Binder design against a winged helix-turn-helix transcriptional regulator

Target sequence: MISLIGFPLPNPSMIVDGYCNMRVVAVKELPVIRERGVCCELPRVNGDWAEIRAALLKALADPTRLTMVASLWKAAAPICICDFTAGLGLTQPTISHHMAKLKEAGVVQSEKRGIWVYYRLRDKLPTETRKLLSQLID

Starting binder: GDAEMDRIIEVLYPVFERYLADRAAENPGEPISQEEYDRLEDIFFDFVDEYGPDFDPDNPAQLQRYYDMFREYVAQQ

Folding the sequences together gives this model.
């Protein structure tokens, strides 16, 4: 429980409505109201950062693909395409198509074992991708 | 959504299968390796991602047109 004195202190860098360059006021003072016509410079972000993460999110933004990734995450082992078709009630072409999208996004990889195709999470997933998947699945 | 694309893939997959059959008939004695099959299937998925949204899965009369389009698409790869 946050006590009566447990109101979080404002972050000194926190921008209160409308005044991005104004001094941040301590918790015991009213927040600054944003004035019309004042625009702040956006924080710098790496341009590739957003594109890479958006591509990953687009690949995961499908119930079937999210279920497939969750299955691989929980199994911590390769899963055969036949187990996906049986478990999800989808055809092999449909599973292959979804897996192609996940492979393109760098989430899964495939491997042949004789005549069978197996899927697993890609080796050496970026740390941020692994954290995202952990939060979505666990 | 993706459920509609799943259905489009299923209805169009015979286009890919027909392409493989026609290619085998046109090149007797040259079986398609597993590596080449996988490459062609990935090209087919790219084709369906690009042109499949315009396909009506309830109108199979379009299948010949999509077959002709796919042959052209492969030739450009």
């Amino acid at each position: 429980m946050i006590s009566l004195i447990g109101f979080p202190l404002p972050n000194p860098s926190m921008i209160v409505d409308g005044y991005c360059n104004m001094r941040v006021v301590a918790v015991k003072e009213l927040p600054v109201i944003r004035e019309r016509g004042v625009c702040c410079e956006l924080p710098r972000v790496n341009g590739d950062w957003a594109e890479i993460r958006a591509a990953l999110l687009k690949a995961l933004a499908d119930p079937t693909r999210l279920t497939m990734v969750a299955s691989l995450w929980k199994a911590a082992a390769p899963i055969c395409i036949c187990d996906f078709t049986a478990g999800l009630g989808l055809t092999q072409p449909t599973i292959s198509h979804h897996m192609a999208k996940l492979k393109e996004a760098g989430v899964v990889q495939s491997e042949k074992r004789g005549i069978w195709v197996y899927y697993r999470l890609r080796d050496k997933l970026p740390t941020e991708t692994r954290k995202l998947l952990s939060q979505l699945i666990d | 959504g993706d459920a509609e694309m799943d259905r489009i893939i299923e209805v169009l997959y015979p286009v890919f299968e027909r392409y493989l059959a026609d290619r085998a008939a046109e090149n007797p004695g040259e079986p398609i390796s597993q590596e080449e099959y996988d490459r062609l299937e990935d090209i087919f998925f790219d084709f369906v991602d690009e042109y499949g949204p315009d396909f009506d899965p309830d109108n199979p009369a379009q299948l010949q047109r999509y077959y002709d389009m796919f042959r052209e698409y492969v030739a450009q790869q």

All structures and binding effects here are computed, not measured, and may be mistaken.

1. M5L with Q34F is predicted to stabilize the complex. In binder helix 1, L5 rests against target H97, which methionine only grazed. In helix 2, Q34 hardly reached the target, whereas F34 covers its strand residues S110, E111, K112 and V117. Binder D38 and D42 also gain salt bridges to target K103. Added nonpolar contact plausibly helps, though neither mutation is tested alone. This candidate becomes the parent.

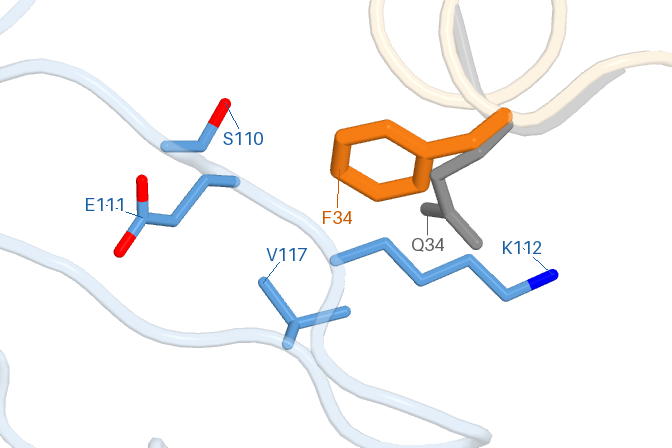
Q34F beside target S110, E111, K112 and V117, with the old side chain gray (overlaid on the new pose), the new one orange and target residues blue. The close-ups each come from a single predicted structure, whose polar contacts are dashed; the text goes by what most predictions agree on, which may be fewer bonds.

2. D38E with Q62E is superior by the score, and both mutations carry forward. The longer acid at 38 keeps the salt bridge to target K103 and the hydrogen bond to S110. Binder position 62, in helix 3, has no lasting target contact either way, and binder D49 loses its salt bridge to target K101. These contacts do not explain the gain.

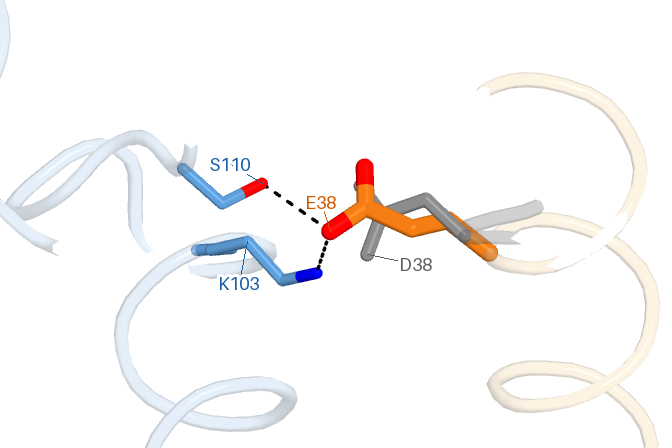
D38E with target K103 and S110.

3. F34S with F45W is predicted to destabilize the complex greatly. Serine gives up the ring's contacts with the target strands and only brushes K112. In binder helix 2, W45 keeps phenylalanine's contacts with target S96, H97 and A100, reaches P93 and hydrogen-bonds to S96, but binder L5, D6 and E10 each lose a contact. The uncovered strands, the bulkier ring or both may be responsible.

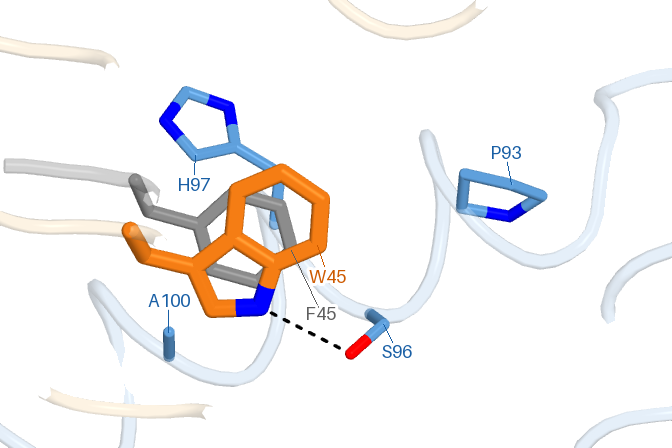
F45W among target P93, S96, H97 and A100.

4. D49W leaves the candidate far inferior to the parent by the score. Aspartate, in binder helix 2, hydrogen-bonds to target H97, while tryptophan finds no stable partner. A small acid probably suits this spot near target H97 and K101 better than a large, uncharged ring.

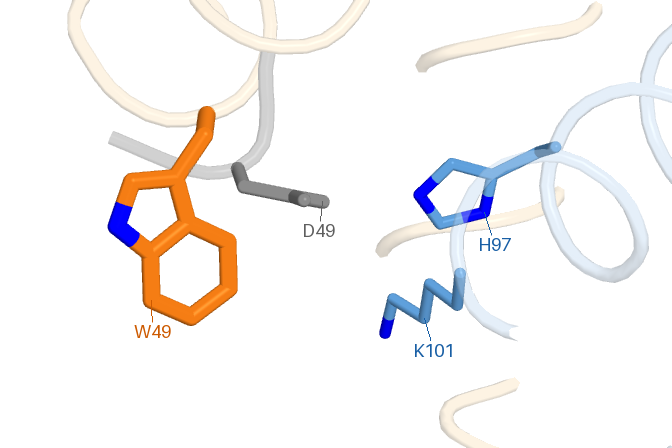
D49W near target H97 and K101.

5. E38D with F45Y is predicted to be strongly destabilizing. The restored D38 still engages target K103 and S110. Y45 keeps the ring's contacts and adds a hydrogen bond to the backbone of target P93, while binder E10 loses its bond to target T94, as it did with W45. A larger ring may displace helix 1, but the shorter acid could share the blame.

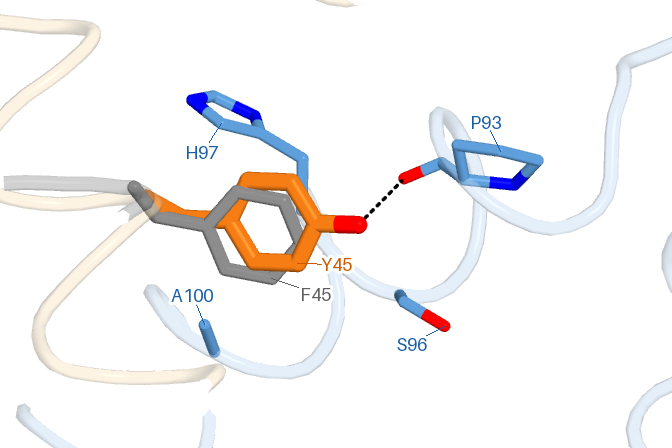
F45Y among target P93, S96, H97 and A100.

6. With Y13R and F34N, the candidate is much inferior by the score. Y13, in binder helix 1, lay against target P93, which arginine scarcely meets, and N34 retains only a glancing contact with target K112. The binder settles differently, its D2 gaining contacts as D6 and E10 lose some. Two aromatic surfaces are gone at once, so their separate costs are unknown.

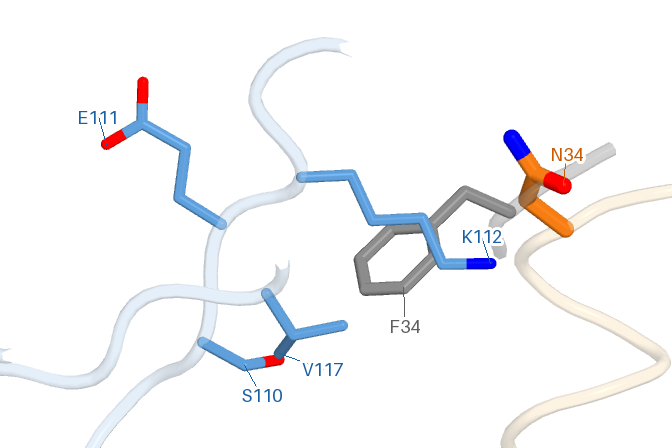
F34N beside target S110, E111, K112 and V117.

7. F45Q alone is predicted to destabilize the complex severely. Phenylalanine sat against target S96, H97 and A100; with glutamine, the binder cannot be placed reliably. A flexible polar side chain seems a poor substitute for the ring on this target helix.

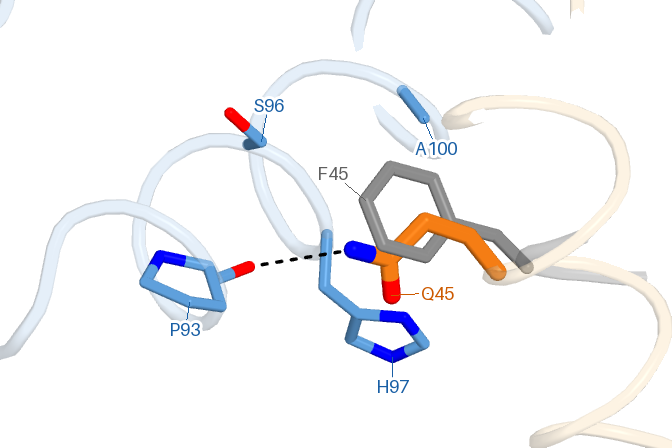
F45Q with target P93, S96, H97 and A100.

8. F45L is also far inferior by the score, and again no trustworthy binding arrangement emerges. Leucine is nonpolar but smaller and branched, suggesting that the patch at target S96, H97 and A100 needs the size and flat shape of phenylalanine as well as its hydrophobicity.

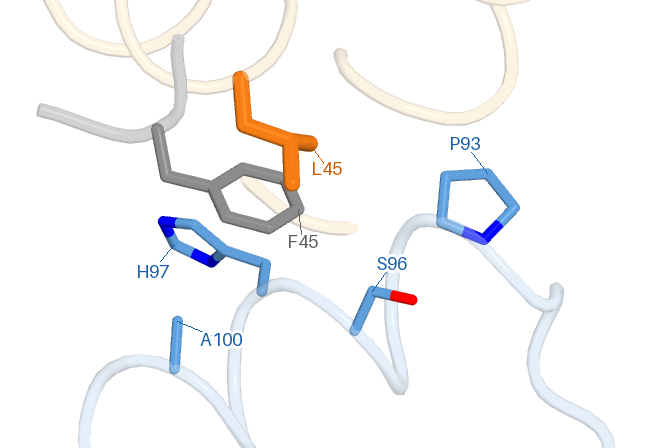
F45L with target P93, S96, H97 and A100.

9. D49V is predicted to destabilize the complex, though less than D49W. The hydrogen bond to target H97 disappears, and valine makes no persistent contact in its place. Since a small nonpolar residue loses too, bulk alone is unlikely to explain the tryptophan result; the carboxylate itself appears to matter.

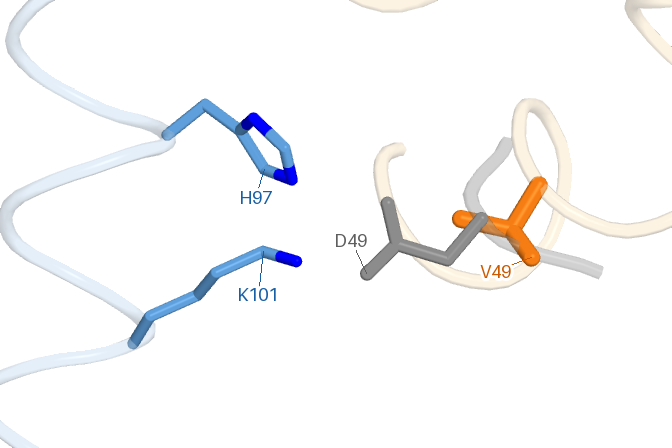
D49V near target H97 and K101.

10. Combining E10T and E38Y gives a candidate far inferior by the score. In the parent, E10 of helix 1 hydrogen-bonds to target T91 and T94, and E38 engages target K103 and S110. With both acids replaced, the binder's position becomes uncertain. Losing polar anchors on both helices is a plausible cause, but their effects cannot be separated.

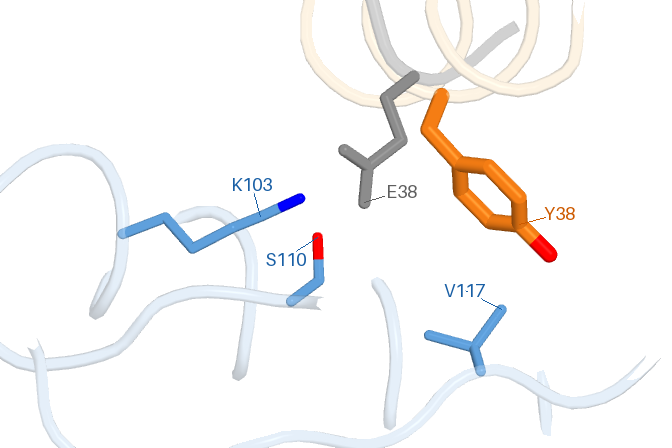
E38Y near target K103, S110 and V117.

11. I9L is predicted to stabilize the complex. Isoleucine, in helix 1, touched target P93 and H97, whereas leucine touches only P93. Binder D2 now hydrogen-bonds to target T64 and H98 and leans on L90, while binder E10 lets go of target T91. The benefit may come from how leucine seats the whole helix, since its own contacts shrink. This candidate is the new parent.

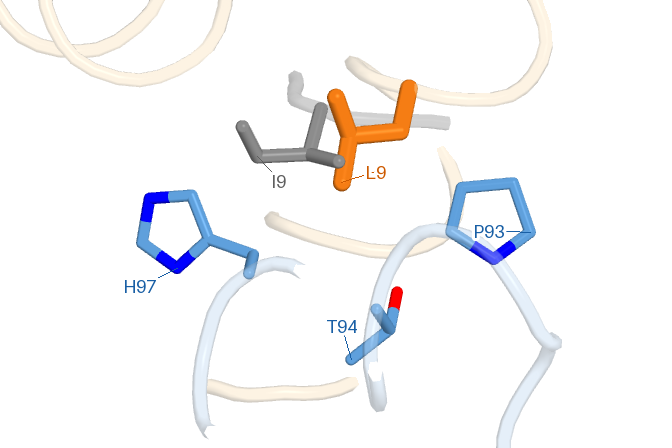
I9L beside target P93, T94 and H97.

12. For L5K, the prediction is a large destabilization. Leucine nestled against target T94 and H97, but lysine holds no consistent contact, and binder D2 loses its hold on target T64, L90 and H98. A compact nonpolar side chain probably helps keep this end of helix 1 in place.

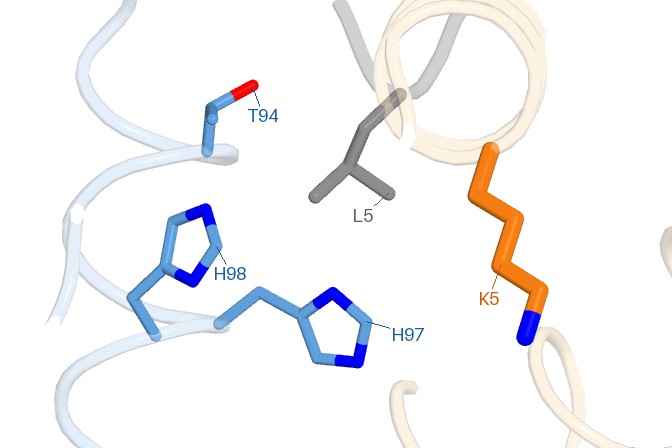
L5K near target T94, H97 and H98.

13. D2M with L9V is inferior by the score. M2 trades aspartate's hydrogen bonds to target T64 and H98 for packing against target D62, H98 and K101. V9 touches target P93 and H97, as isoleucine did, and binder D6 loses its bonds to target T91. Helix 1 appears to be seated less favorably, through either mutation or both.

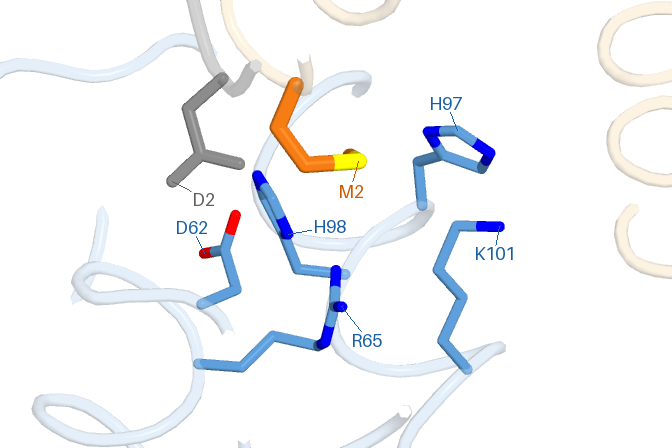
D2M near target D62, R65, H97, H98 and K101, with the old binder overlaid on the new pose.

14. D2E with E38Y is predicted to destabilize the complex sharply. E2 preserves aspartate's contacts but brings its negative charge close to target D62. Y38 forfeits the links to target K103 and S110 and only skims K112 and V117, while binder F34 slips off target E111 and V117. The tyrosine may disturb the neighboring ring as well as remove a charge pair, although it is never tested alone.

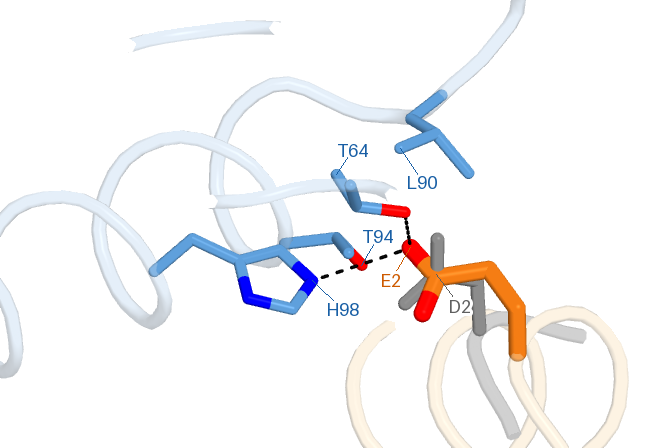
D2E with target T64, L90, T94 and H98.

15. D2E with D49H is far inferior by the score. This time E2 leaves target T64, L90 and H98 for salt bridges with R65 and K101, still close to the acidic D62, and binder L5 loses its contacts. H49 keeps the hydrogen bond to target H97 but not the K101 salt bridge that D49 makes in this parent. That fits a preference for negative charge at 49, though D2E may contribute.

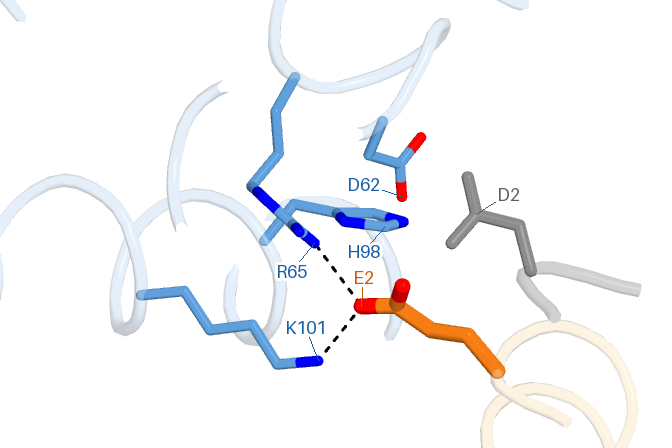
D2E near target D62, R65, H98 and K101, with the old binder overlaid on the new pose.

16. F34Y is predicted to destabilize the complex. Tyrosine still meets target K112 and V117 but loses S110 and E111, and gains no hydrogen bond to the target. The extra hydroxyl seems to keep the ring from lying fully across the strands.

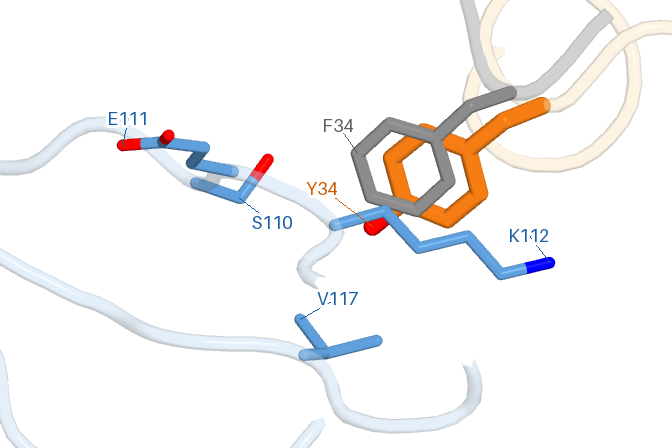
F34Y beside target S110, E111, K112 and V117.

The best design is candidate 11, carrying M5L, I9L, Q34F, D38E and Q62E. It is far superior to the start by the score, and its interface is predicted with confidence.

Final binder: GDAELDRILEVLYPVFERYLADRAAENPGEPISFEEYERLEDIFFDFVDEYGPDFDPDNPAELQRYYDMFREYVAQQ

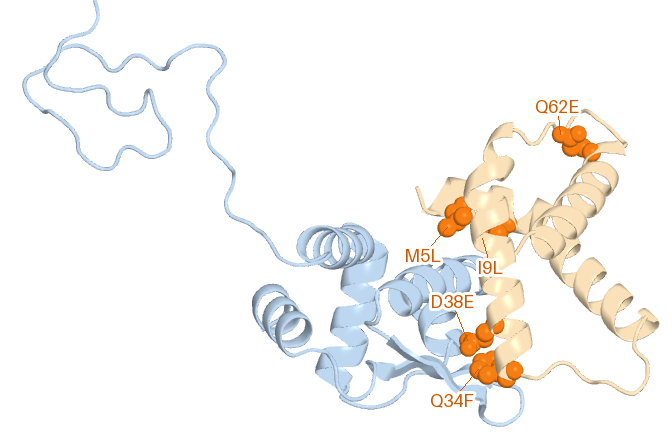
The final complex, with the target pale blue, the binder pale orange and side chains changed from the start as orange spheres.

The predictions favor two phenylalanines on binder helix 2: F45 against target S96, H97 and A100, and F34 across target S110, E111, K112 and V117. On helix 1 they favor leucine at 5, against target T94 and H97, and at 9, against target P93. Binder Y13 also covers that proline, though it is never changed alone.

Around this nonpolar core, the predictions favor acids. Binder E38 and D42 pair with target K103, and D49 meets target H97 and K101. Binder D2 bonds to target T64 and H98, and D6 to target T91 and T94. The evidence is firmest at 49, since D6 and D42 are never varied and positions 2 and 38 change only in paired mutations.

The predictions argue against smaller or polar replacements for either phenylalanine, lysine at 5 and nonpolar residues at 49. Larger rings at 45, tyrosine at 38 and glutamate at 2 appear only in losing pairs and deserve caution. An added hydrogen bond or salt bridge is no assurance of a predicted gain, especially when contacts elsewhere are lost.